Client: What surface of the target does this nanobody cover? The target is a Methylobacteriaceae protein of unassigned function, or possibly one domain of it.

Target sequence: MIQENAASLMPTLRGRHLYADQGVRVGRVREVRVGQDGTTLLAIVARRRLLGGGEIGIPVSTLSQVGPVLTMRGTRDTIRAIPPL

Starting nanobody: AVQLQASGGGFVQPGGSLRLSCAASGFTISTYSMGWFRQAPGKEREFVSAIRPSGGRTYYADSVKGRFTISRDNSKNTVYLQMNSLRAEDTATYYCAALVAYVPDPSNWKIYGYWGQGTQVTVSS

Consultant: It covers a patch of loops, strands and helices that mixes nonpolar target residues, such as Leu42, Pro59, Met72 and Ile82, with polar ones, such as Ser61, Thr62 and Arg73. The nanobody's CDR3 loop makes most of the contacts, with help from CDR1. Numbering is sequential along each chain, with no antibody scheme. All the structures and outcomes here are computed predictions, untested by experiment.

Client: The first round is Tyr32Asn, in CDR1. What happens?

Consultant: It is computed to be unfavorable. The tyrosine rests against the target's Thr62, which the smaller asparagine only grazes. The binder's Tyr102 also loses its contact with target Gly35 and its hydrogen bonds to the backbone of Gln36 and Asp37, so the ring at 32 may help position CDR3.

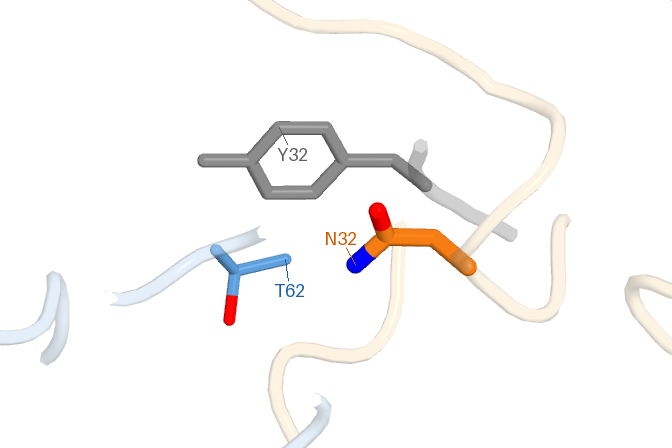
Tyr32Asn beside target Thr62, with the old side chain gray, the new one orange and the target blue. These views use one predicted model apiece and draw its polar contacts as dashes; the text follows the consensus of the predictions, so the two can differ.

Client: What about Tyr112His+Tyr114Leu, in CDR3?

Consultant: The pair is predicted to be very harmful. Tyr112 brushes the target's Thr78 and Tyr114 lies against its Arg73, but the variant cannot be placed reliably. Either tyrosine could matter, since both change together.

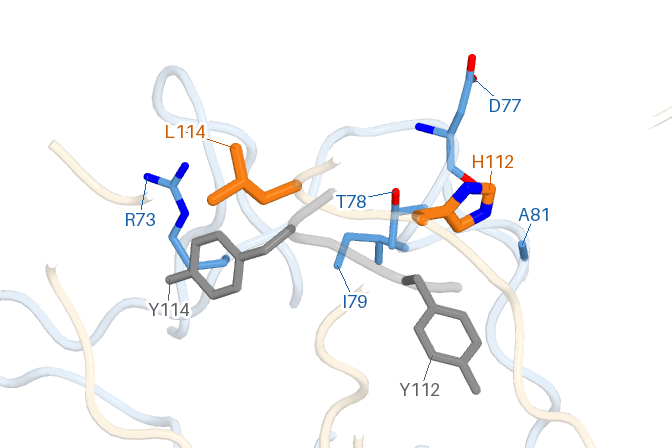
Tyr112His+Tyr114Leu laid onto the earlier pose, near target Arg73, Thr78 and Ala81.

Client: And Val103Leu, in the same loop?

Consultant: That is computed to be strongly unfavorable. Valine sits against the target's Pro83, and with leucine no dependable arrangement emerges. Both are hydrophobic, so the trouble is probably the extra length or different branching.

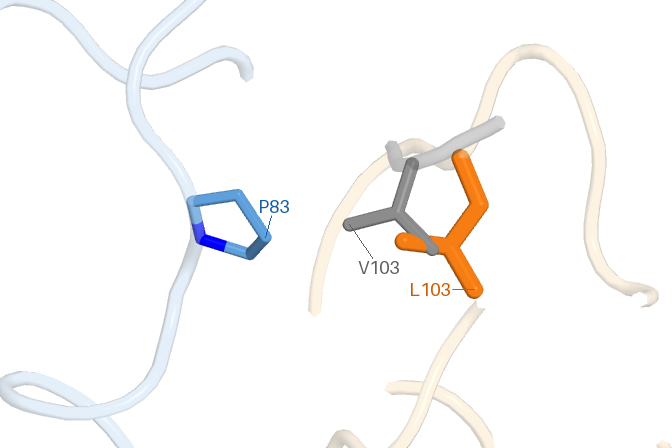
Val103Leu beside target Pro83.

Client: How does Tyr112Phe fare on its own?

Consultant: It is predicted to be very harmful. The tyrosine only skims the target's Thr78, yet removing its hydroxyl leaves the binder's placement uncertain. So faint a contact doesn't explain this; perhaps the hydroxyl supports the shape of CDR3.

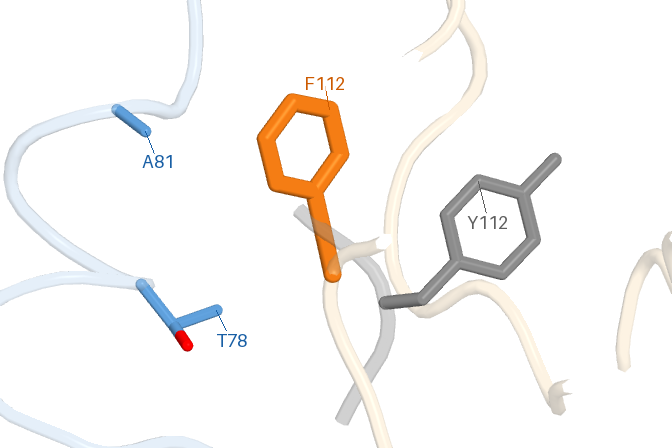
Tyr112Phe laid onto the earlier pose, with target Thr78 and Ala81.

Client: Back in CDR1, what does Thr28Ser+Thr31Ile do?

Consultant: It is predicted to be harmless but no real gain, so the starting design remains the current lead. Position 28 has no lasting target contact with either side chain, and isoleucine at 31 meets the target's Ser61 as threonine does.

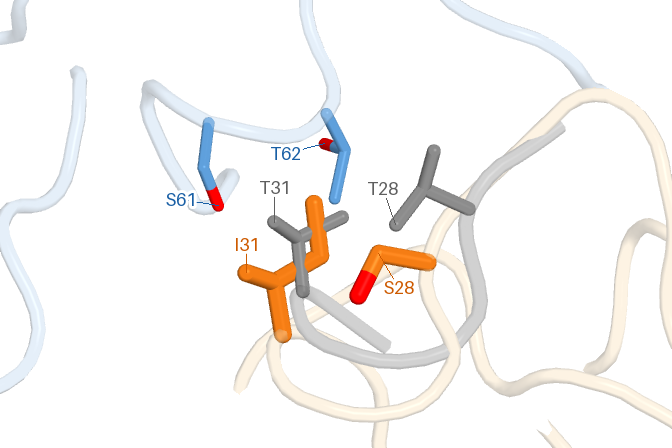
Thr28Ser+Thr31Ile, with target Ser61 and Thr62.

Client: What comes of Lys110Thr, in CDR3?

Consultant: This swap is computed to be highly unfavorable. Lys110 has a backbone hydrogen bond with the target's Thr78, whereas the threonine variant has no trustworthy fit. Threonine has the same backbone atoms, so the effect may be indirect, through loop conformation.

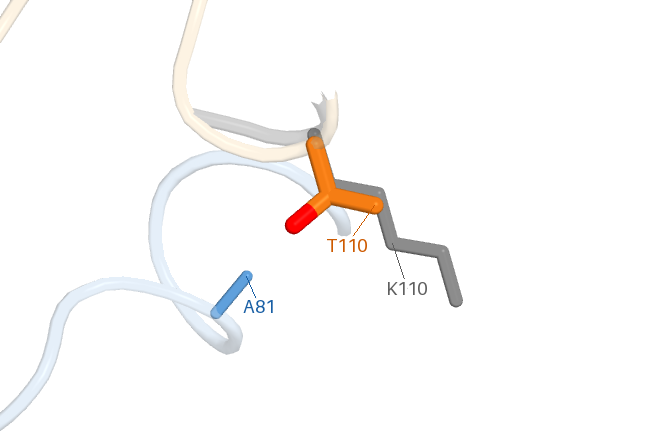
Lys110Thr near target Ala81.

Client: What does Ile111Gln do, one position along?

Consultant: It is predicted to be severely harmful. Isoleucine nestles against the target's Ala81 and Ile82, and with glutamine the complex becomes uncertain. Those two nonpolar side chains offer an amide no hydrogen-bonding partner, which suggests that this spot needs a hydrophobic residue.

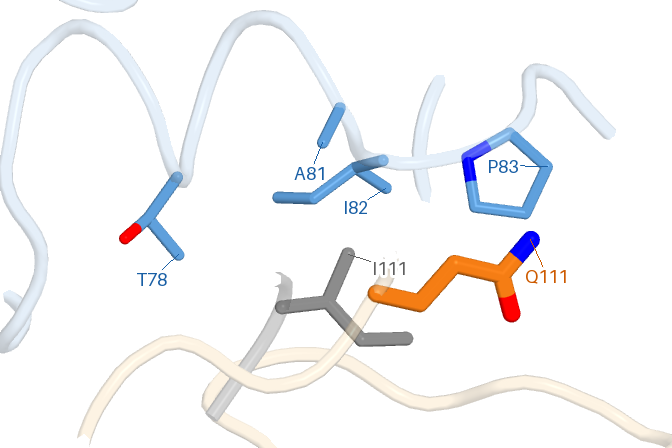
Ile111Gln among target Thr78, Ala81, Ile82 and Pro83.

Client: And Lys110Gly?

Consultant: It too is predicted to be very harmful. No reliable complex remains in which to look for lysine's bond to target Thr78. With branched threonine and flexible glycine both faring badly, I infer that the lysine side chain contributes something the target contacts don't reveal.

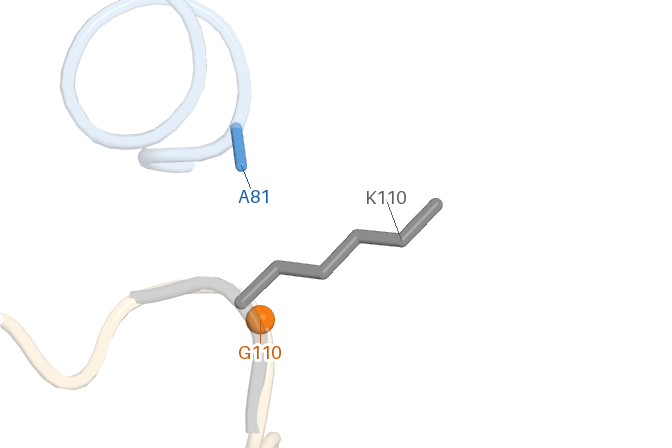
Lys110Gly laid onto the earlier pose, near target Ala81.

Client: How does Tyr102His+Tyr114Trp turn out?

Consultant: Together these CDR3 swaps are computed to be strongly unfavorable. Tyr102 lies against the target's Gly35, Asp37, Thr40, Leu42 and Pro59, hydrogen-bonds to the backbone of Gln36 and Asp37, and pairs its own backbone with that of Gly57. The binder's Tyr114 leans on target Arg73. After the swaps, the binder's position is in doubt. Histidine may be too short to reach all of tyrosine's partners, but the bulkier tryptophan could also be responsible.

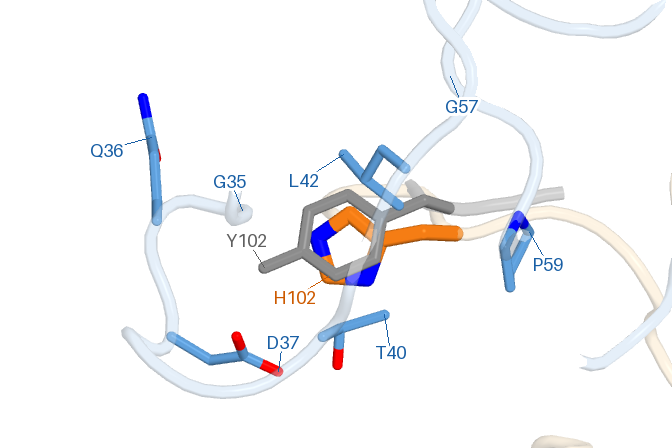
Tyr102His laid onto the earlier pose, among target Gln36, Asp37, Leu42, Gly57 and Pro59.

Client: What about Thr31Val, in CDR1?

Consultant: That is computed to be favorable, and the variant becomes the current lead. Threonine touches the target's Ser61, while valine touches both Ser61 and Thr62. Trading a hydroxyl for a methyl at nearly the same size may give a snugger fit. The larger isoleucine brings no gain in its paired round, so greasiness alone is probably not enough. The backbone bond from binder Lys110 to target Thr78 disappears, which suggests that the bond itself is dispensable.

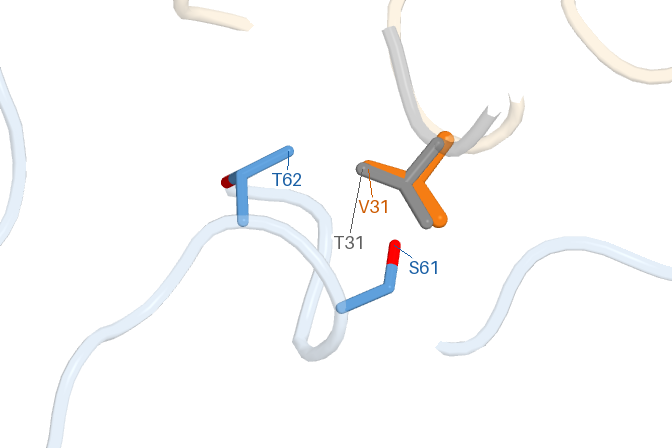
Thr31Val beside target Ser61 and Thr62.

Client: With Val31 in place, what does Pro53Ser+Gly113Tyr do?

Consultant: The pair is predicted to be helpful, and both swaps join the current lead. Position 53, in CDR2, makes no persistent target contact before or after. Gly113, in CDR3, makes none either, but tyrosine there hydrogen-bonds to the target's Asp21 and rests against Asp21, Arg73 and Gly74. A ring tipped with a hydroxyl suits a site that has an arginine to lie along and a carboxylate to bond with. That makes Tyr113 the likelier cause, though neither swap is tried alone.

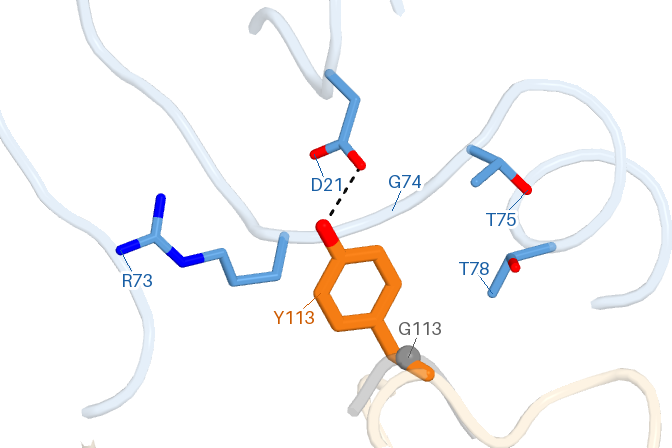
Gly113Tyr with target Asp21, Arg73 and Gly74.

Client: And Pro104Lys, in CDR3?

Consultant: This swap is computed to be favorable and is carried forward. Neither proline nor lysine holds a contact with the target, and the binder's Tyr114 stops packing against target Arg73, so the contacts don't account for the gain. Freeing the backbone from proline's ring or adding a positive charge might help, but both are guesses.

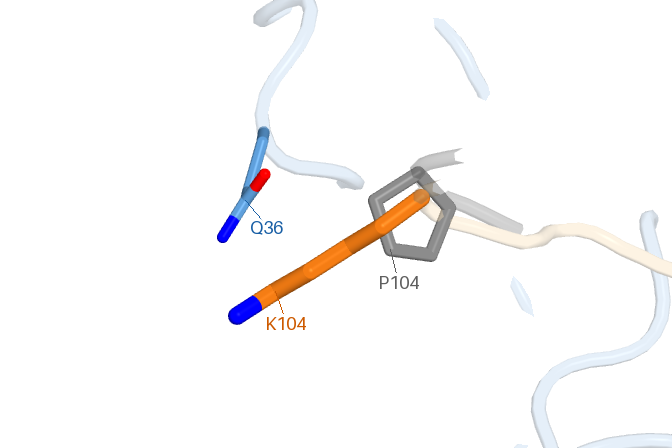
Pro104Lys near target Gln36.

Client: How does Tyr32Ser compare with the current lead?

Consultant: It is predicted to be harmful. Serine gives up the tyrosine's contact with target Thr62. The binder's Val31 also parts from Thr62, its Val100 from target Met72, and its Tyr102 from target Pro59. As with asparagine, a smaller side chain here disturbs CDR3, which supports the idea that the ring braces its neighbors.

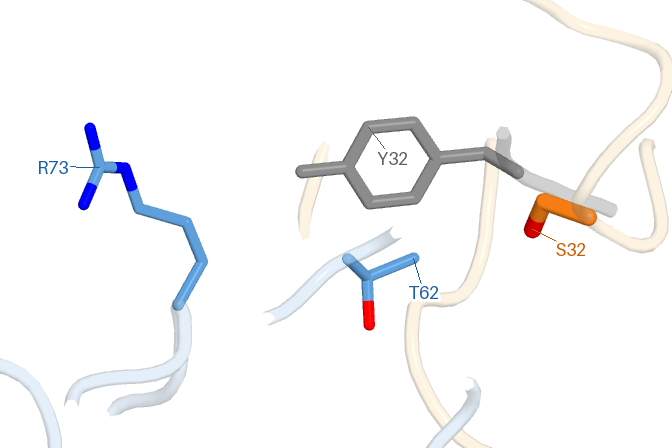
Tyr32Ser with target Thr62 and Arg73.

Client: What happens with Ala101Leu, in CDR3?

Consultant: It is computed to be highly unfavorable. Alanine's methyl group meets the target's Ile82, whereas the leucine variant finds no convincing position. The surroundings are largely nonpolar, so lack of room is a likelier problem than mismatched chemistry.

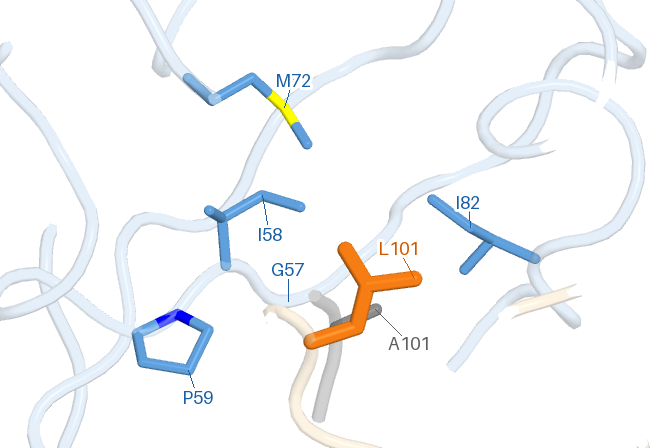
Ala101Leu among target Ile58, Pro59, Met72 and Ile82.

Client: What about Tyr32Ser+Tyr102Val?

Consultant: That combination is computed to be unfavorable. Ser32 again lets go of target Thr62. Val102 keeps the contacts with target Leu42 and Pro59 and the backbone bond to Gly57, but loses tyrosine's reach to Gly35, Gln36, Asp37 and Thr40. The binder's Val31 leaves target Ser61 and Thr62, its Ser54 trades a hydrogen bond to target Thr39 for contact with Asp37, and its Tyr114 settles back against target Arg73. Since Tyr32Ser is unfavorable alone, valine's share of the loss is unclear.

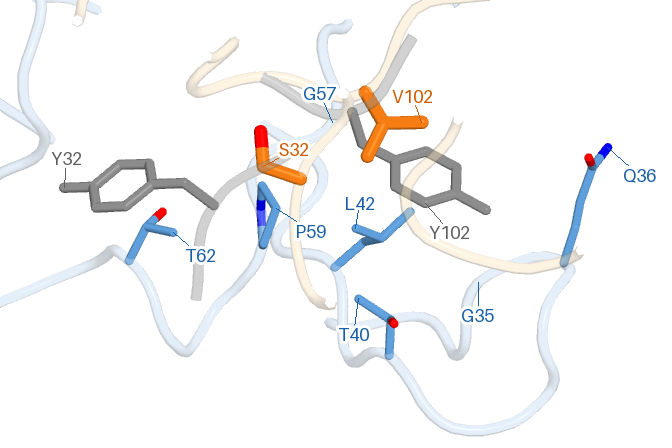
Tyr32Ser+Tyr102Val with target Leu42, Gly57, Pro59 and Thr62.

Client: And Tyr102Phe+Tyr112Phe?

Consultant: Removing both hydroxyls is predicted to be very harmful. The binder shifts on the target, and neither phenylalanine keeps a stable contact, so Tyr102's whole network goes, along with Tyr112's light touch on target Thr78. The binder's Val100 and Ile111 come away from target Met72 and Ile82, and its Tyr114 loses a hydrogen bond to target Arg73. Tyr112Phe alone is very harmful in the starting design, so this round cannot tell us what the hydroxyl at 102 is worth.

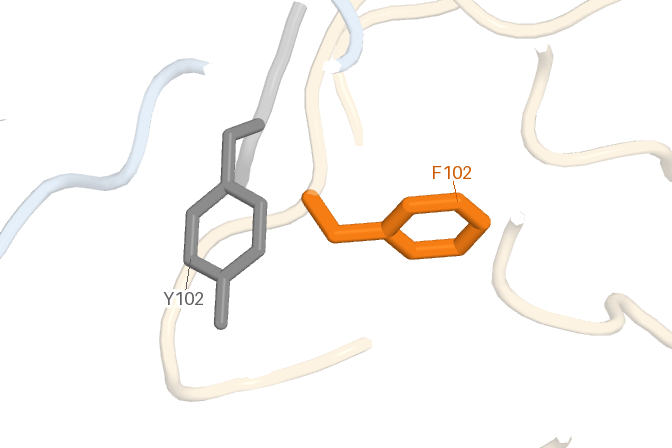
Tyr102Phe with the old binder laid onto the new pose and no target residue near enough to draw.

Client: Which design comes out best overall?

Consultant: The one carrying Thr31Val+Pro53Ser+Pro104Lys+Gly113Tyr. It is computed to be far more favorable than the start, and its interface is predicted with confidence.

Final nanobody: AVQLQASGGGFVQPGGSLRLSCAASGFTISVYSMGWFRQAPGKEREFVSAIRSSGGRTYYADSVKGRFTISRDNSKNTVYLQMNSLRAEDTATYYCAALVAYVKDPSNWKIYYYWGQGTQVTVSS

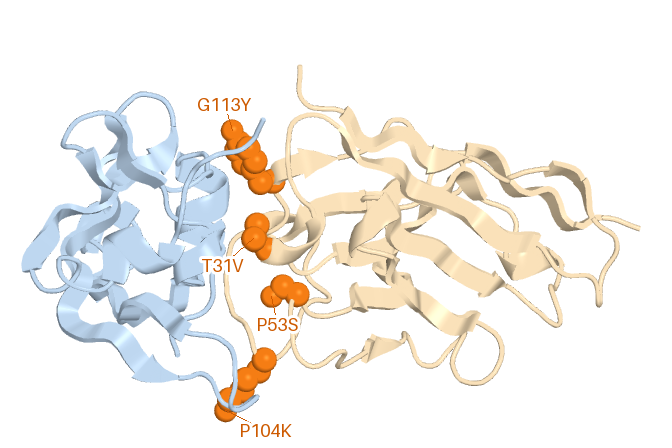
The whole final complex, with the target pale blue, the binder pale orange and the side chains that differ from the start as orange spheres.

Client: So what does this target want from a binder?

Consultant: The predictions favor an interface carried by CDR3. Tyr102 has the widest reach, lying against target Leu42 and Pro59 while bonding to the backbone of the Gln36 and Asp37 loop. Around it, they favor closely sized nonpolar binder residues: Val100 on target Met72 and Arg73, little Ala101 on Ile82, Val103 on Pro83, and Ile111 on Ala81 and Ile82. The target's charged Asp21 and Arg73 are met by tyrosines at binder positions 113 and 114. In CDR1, a compact valine at 31 and a tyrosine at 32 cover target Ser61 and Thr62, while Ser54 in CDR2 hydrogen-bonds to target Thr39 and Thr40.

They also favor the binder's Lys104, Lys110 and Tyr112, for reasons the contacts leave open. They argue against leucine at 101 or 103, polar glutamine at 111, small polar residues at 32, threonine or glycine at 110, and losing the hydroxyl at 112. In this CDR3, even a conservative swap at a residue that hardly meets the target can undo the predicted fit.